# Tuning a minibinder against a phosphoserine phosphatase

The surface this binder covers combines exposed aromatic rings, positively charged side chains and acidic loops. It belongs to a phosphoserine phosphatase from a Candidatus Helarchaeota archaeon. Every structure and every effect on binding here is computed, not measured.

Target sequence: MSGIELIDWKMKKMGTFKLVCFDLDGVLTVKDDSWSYIHHNLGVWEQAKEHRKLFFASKINYQQWADLDVGLWKNVSLDKINSIIQQIRVRPHIETVVQELKNRNLISVILSSGLSFFTDYVKNKFGFDFAIANSPIIGENNKLTGEIHVSVSYNDKDSVLQGFLTPYNIKLKDCIAIGDGENDIPLFKEVGFSIAFNPKNEFVAKAADVTVADGDLLEVLSIILSRL

Starting binder, 89 residues: MDEFVDIYAAMSPEFRRQLLAFLRGLGAGKDPEFKSILEQAETGEPREAARAIQSYLKSHPEAREEIRENSESGPESAGSFLVDFLDDF

A model of the two together, with the target as the first chain:
Amino acid sequence: MSGIELIDWKMKKMGTFKLVCFDLDGVLTVKDDSWSYIHHNLGVWEQAKEHRKLFFASKINYQQWADLDVGLWKNVSLDKINSIIQQIRVRPHIETVVQELKNRNLISVILSSGLSFFTDYVKNKFGFDFAIANSPIIGENNKLTGEIHVSVSYNDKDSVLQGFLTPYNIKLKDCIAIGDGENDIPLFKEVGFSIAFNPKNEFVAKAADVTVADGDLLEVLSIILSRL
Amino acid sequence: MDEFVDIYAAMSPEFRRQLLAFLRGLGAGKDPEFKSILEQAETGEPREAARAIQSYLKSHPEAREEIRENSESGPESAGSFLVDFLDDF
Repeated sequence: MSGIELIDWKMKKMGTFKLVCFDLDGVLTVKDDSWSYIHHNLGVWEQAKEHRKLFFASKINYQQWADLDVGLWKNVSLDKINSIIQQIRVRPHIETVVQELKNRNLISVILSSGLSFFTDYVKNKFGFDFAIANSPIIGENNKLTGEIHVSVSYNDKDSVLQGFLTPYNIKLKDCIAIGDGENDIPLFKEVGFSIAFNPKNEFVAKAADVTVADGDLLEVLSIILSRL
Repeated sequence: MDEFVDIYAAMSPEFRRQLLAFLRGLGAGKDPEFKSILEQAETGEPREAARAIQSYLKSHPEAREEIRENSESGPESAGSFLVDFLDDF
């Protein structure tokens, strides 16, 4: 069996979709932005707003923005961060969604420009297979160093997911994506099927194959299952 | 001098497009006056576009309230930067 024939056989045997990719903020969590949530709880929101202005004015790039923001958290203990994370409000039915995806051999990924603190919490709590987000560095004393590993920038979710998929020989066309924001549009354009969940504006909704407005994650699940 | 106008003009075209898309999606985006402003902003000089948007929002408190109600903070919404300026308009 040639390499081309083997690849073709595997694609036919595995079906149309292999992976479902979820945004975190607004999709798995209720209305909170994970960065601003930490800034508010630590009392540094006013300083963080100044960094945001620099980014939108194109005076700093995303890595520089992330460095400035996480720098405001230097020496904050992991215990403090964990107490903040535990207050996050998650949407109902996530466990059911994840279990049904597992039952159908679909890989579940959380892909967020947010913080690994939140994506790892949700991943581990509900059993998602992978989470890709931006990771503040924890020092040996269990305190934030003020440094961060940026994995997901503002507009690169499609490139990030493709890079993640390459070792598994999965194409973006084999994926379903769920998101609510403008930074999800590049991914929506590349995946095989996309769902706008409570989209922030009409361009997000128009970029997706289907919109769920005022629905819940069970409606999202129903749509996913209908496309298998 | 005018921080909103300066930041808007310095934005990448992609961020300006995202901000305009947000504004068009509001109920205020259906107002013929604002709709015309937003259409001209797509192809016009950024500083002139920013001044027109600012002037409209200054005179329309209902539009400013709609922005507050529909904006989320953080990096995933270019429209959220407008919230920082609403009290300054």

Initially, binder I7, M11, F15 and F81 gather around target F56, while binder E3 and D84 form salt bridges with target K53 and R52, respectively. Each variant is made from, and compared with, the best design so far.

## Around the rim of the interface

Q: Binder E14, in helix 2, only grazes target N155. Does binding get worse or better with E14R?

A: Most likely neither, by prediction. Arginine hydrogen-bonds to target N155 and the backbone of target E182, but binder E76 loses its bond to target S113, possibly offsetting the gain. E14 stays.

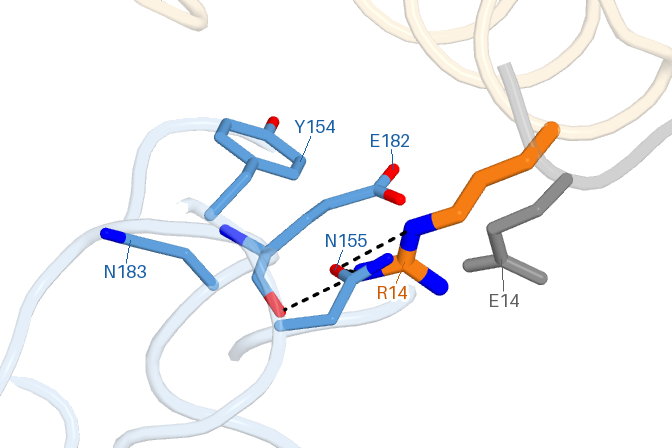
E14R beside target Y154, N155, E182 and N183, with the old side chain gray, the new one orange and the target blue. Only one of the repeated predictions is pictured each time, with dashes for its possible hydrogen bonds; a bond that most other predictions lack is treated as absent in the text.

Q: Binder E3, in helix 1, forms its salt bridge with target K53 close to the like charge of target E50. What does E3Q do to the strength of the complex?

A: Nothing notable is predicted. Glutamine still lies against K53 and hydrogen-bonds to it. Attraction and repulsion disappear together and may cancel. E3 stays.

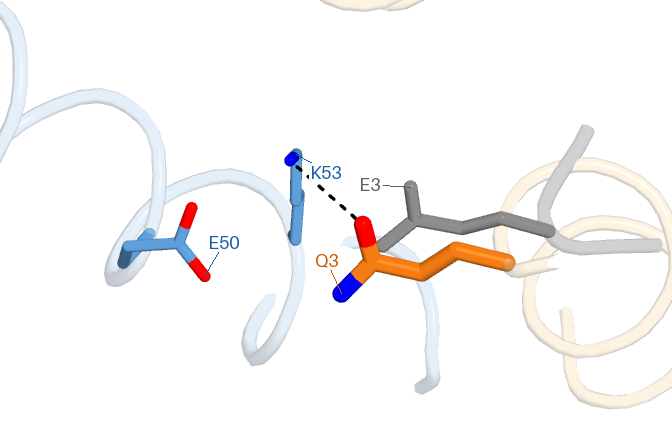
E3Q with target E50 and K53.

Q: Binder F22, in helix 2, brushes target K200 and N201, and loop residue G74 brushes target D33 and R52. With F22Q/G74Q, does the binder become less sticky?

A: No, it is modelled as about equally sticky. Q22 merely skims target E182, and Q74 target K200, so neither seems to find a firm partner. The pair is dropped.

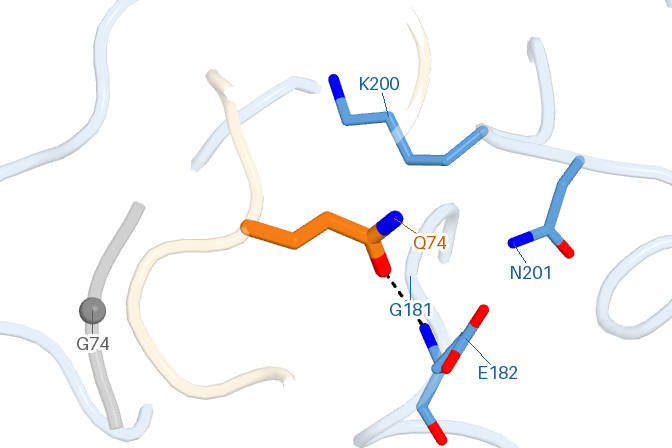
G74Q near target G181, E182, K200 and N201, with the old binder laid onto the new pose.

Q: Binder Q18, in helix 2, hydrogen-bonds to target Y154 and rests against both it and target E182. What happens to binding with Q18M?

A: Predicted binding stays level. Methionine keeps the contact with Y154 without the hydrogen bond, suggesting that this bond is dispensable. Q18 is retained.

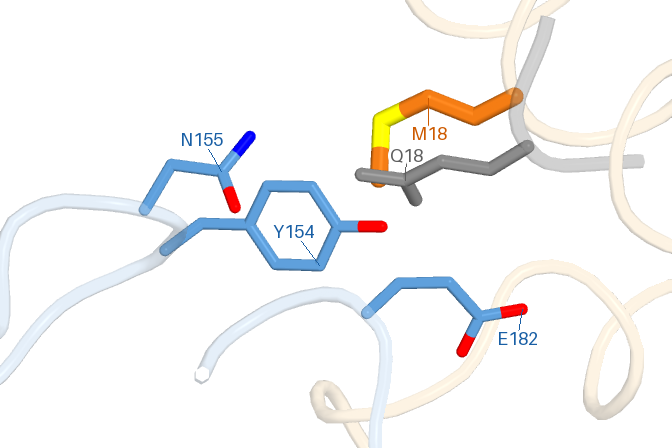
Q18M with target Y154, N155 and E182.

Q: Binder R24, also in helix 2, hardly reaches target F203. Is binding worse or better with R24V?

A: Neither is expected. Valine makes no lasting target contact, and arginine probably contributed little to begin with. The mutation is set aside.

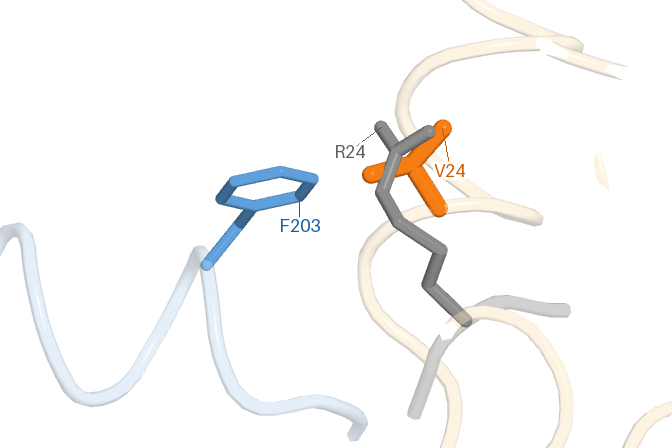
R24V near target F203.

Q: Binder S80, in helix 6, hydrogen-bonds to target R52. What does S80D do to the strength of the complex?

A: The computed strength hardly changes. Aspartate might seem a natural partner for arginine, but it bonds to R52 through its backbone and forms no salt bridge, which may explain the result. S80 stays.

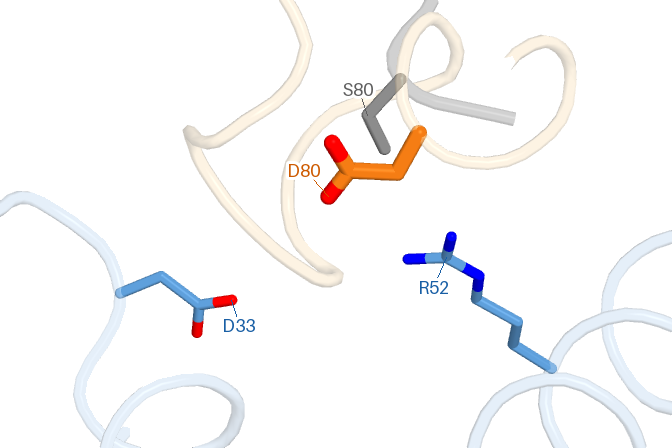
S80D with target D33 and R52.

## Where helix 1 turns into helix 2

Q: Binder M11, in the connecting loop, leans on target F56, while binder Q18 meets target Y154 and E182. Does M11L/Q18T make the binder less sticky?

A: Yes, far less in the prediction, and the pair is rejected. No reliable bound arrangement emerges, so there are no new contacts to read. Shorter, branched side chains may fit poorly here, but neither mutation can be blamed individually. Q18M suggests that losing the hydrogen bond is not explanation enough.

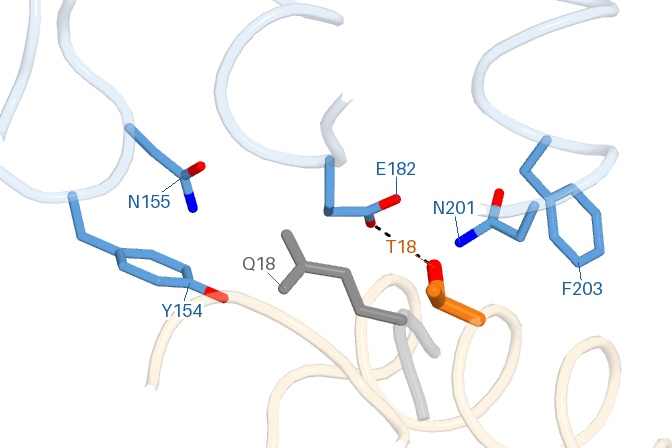
Q18T with target Y154, N155, E182, N201 and F203.

Q: Binder S12, in the same loop, has only a glancing contact with target S58. What happens to binding with S12Y?

A: It is predicted to hold steady. Tyrosine settles against S58, but a small polar partner probably offers its ring little reward. S12 stays.

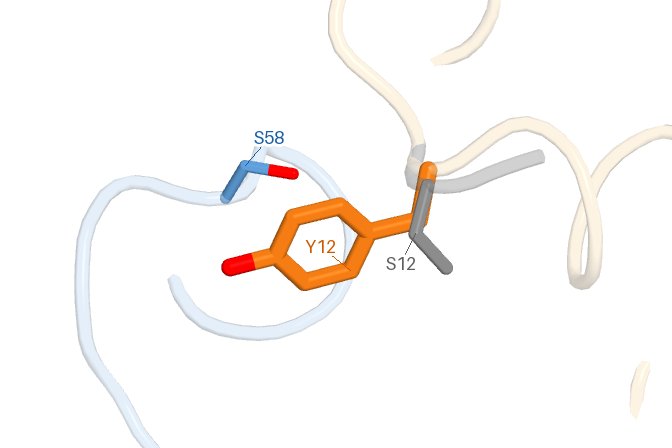
S12Y beside target S58.

Q: Binder E14 still just grazes target N155. Does binding get worse or better with E14P?

A: Most likely neither, as modelled. Proline has no stable target contact, though binder E76 now touches target W65. With glutamate, arginine and proline faring alike, this position seems permissive. E14 remains.

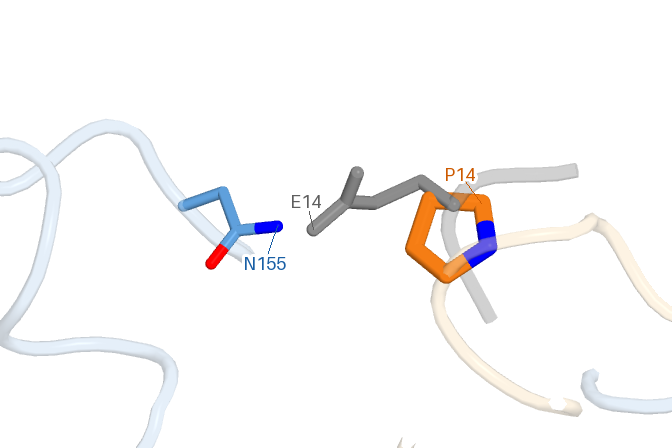
E14P near target N155.

Q: Binder A10, in helix 1, sits against target A57. What does A10Q do to the strength of the complex?

A: No notable effect is computed. Glutamine keeps the same partner, so its extra length apparently adds nothing useful. A10 stays.

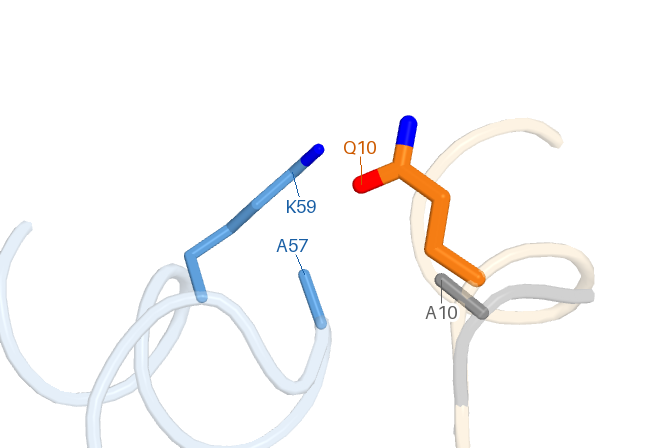
A10Q with target A57 and K59.

Q: Binder F15, in helix 2, presses against target F55, F56 and Y154. With F15L, does the binder become less sticky?

A: No, it is predicted to become stickier, and F15L becomes the best design so far. Leucine keeps F56 and Y154 but gives up F55. Elsewhere, binder P75 gains target Y62, while binder Q18 leaves target E182 and binder S80 loses its bond to target R52. A smaller hydrophobic side chain may sit more comfortably among the rings, though the contacts alone do not explain the gain.

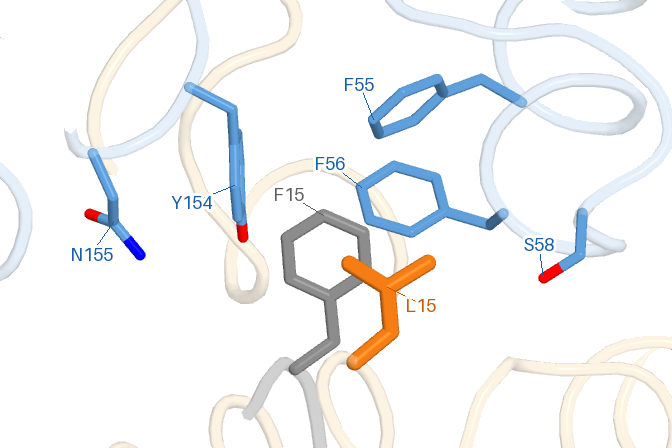
F15L among target F55, F56, S58, Y154 and N155.

## Helix 1, the loop before helix 6, and other helices

Q: Binder E3 still pairs with target K53, near target E50. What happens to binding when the F15L design carries E3Q?

A: Predicted binding deteriorates, so E3 is kept. Glutamine again replaces the salt bridge with a hydrogen bond to K53. That same exchange was neutral earlier, and the contacts do not reveal why it costs more now. The value of this charge may depend on the rest of the binder.

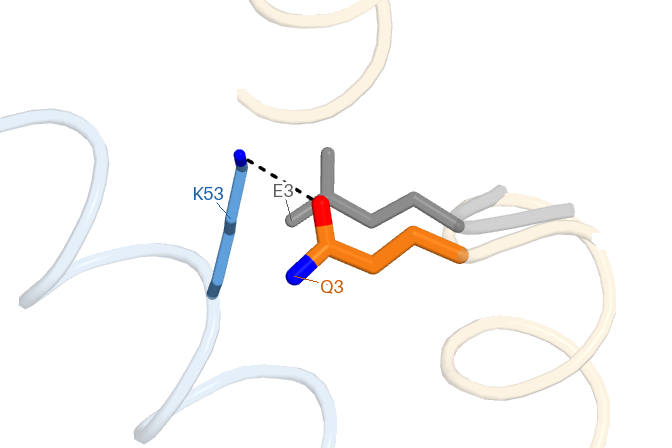
E3Q beside target K53.

Q: In the loop before helix 6, binder E72 touches target K200 but lies near the negative charges of target D23 and D180. Binder G74 skims target D33. Is binding worse or better with E72D/G74K?

A: Better, the prediction says, and both mutations join F15L in the best design so far. The shorter D72 keeps K200 without crowding those target aspartates, while K74 forms salt bridges with them. Binder E76 also escapes the like charge of target D25 and meets target W65, and binder S80 regains its bond to target R52, though binder P75 leaves target Y62. Better charge matching is the likely reason, but neither mutation is tested alone.

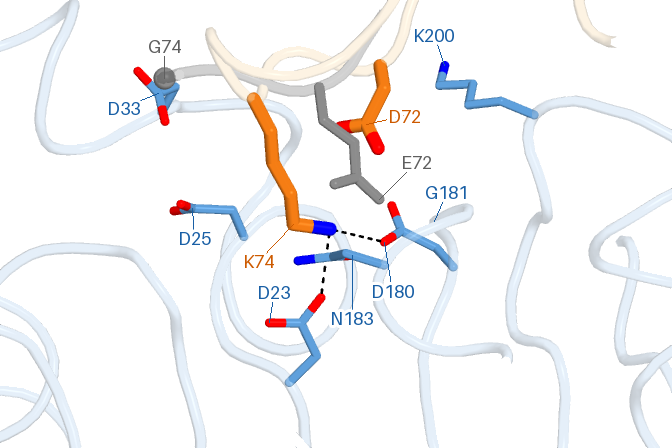
E72D/G74K with target D23, D25, D33, D180, G181, N183 and K200.

Q: Binder A78, in helix 6, makes only faint contact with target F56. What does A78V do to the strength of the complex?

A: It is expected to strengthen it, and V78 is carried forward. The new contact is a hydrogen bond from the residue's backbone to target E182. Valine's side chain cannot hydrogen-bond, so its bulk may help indirectly by repositioning this stretch of the binder.

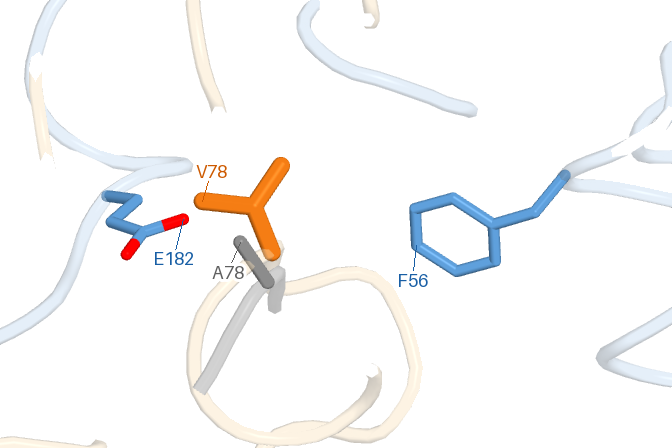
A78V with target F56 and E182.

Q: Binder Q40, in helix 3, has no persistent contact with the target. Does Q40A make the binder less sticky?

A: No, predicted stickiness is about the same. Alanine makes no lasting contact either, presumably because this position lies outside the interface. Q40 stays.

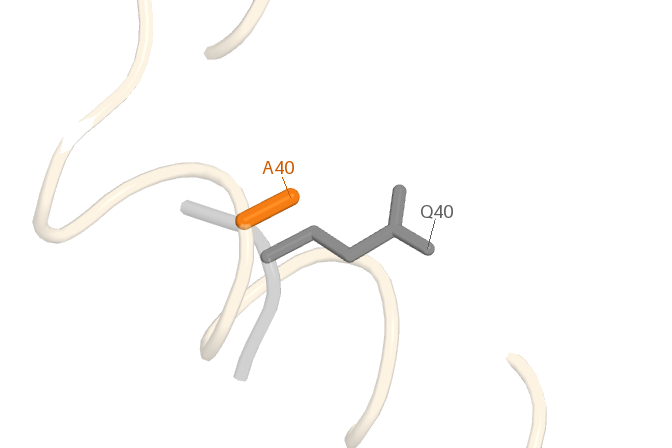
Q40A, with no target residue close enough to be drawn.

## The whole interface

The best design overall carries F15L/E72D/G74K/A78V. It is predicted to bind far better than the starting design, with a confidently modelled interface.

Final binder: MDEFVDIYAAMSPELRRQLLAFLRGLGAGKDPEFKSILEQAETGEPREAARAIQSYLKSHPEAREEIRENSDSKPESVGSFLVDFLDDF

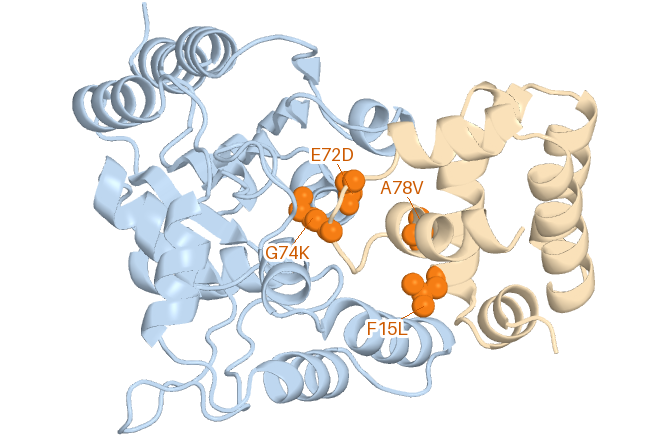
The final complex, with the target pale blue, the binder pale orange and side chains that differ from the start as orange spheres.

What does this target want? The predictions favor hydrophobic cover for target F56, supplied by binder I7, M11, L15 and F81, with leucine preferred to phenylalanine at position 15. Binder L15, Q18 and E76 also engage target Y154.

At the acidic site, they favor binder K74 reaching target D23 and D180, together with the short D72. Nearby, binder P75 rests on target W35 and W65, and binder E76 hydrogen-bonds to target S113 and N183. Valine is preferred to alanine at binder position 78. Along the basic edge, the modelled interface keeps acidic binder residues: E3 for target K53 and D84 for target R52.

The predictions argue against M11L/Q18T, against neutralizing binder E3 once L15 is present, and probably against pointing a long acidic side chain at the target's aspartates. The mutations tried at binder positions 10, 12, 14, 24, 40 and 80 bring no notable predicted benefit, even when they add a contact.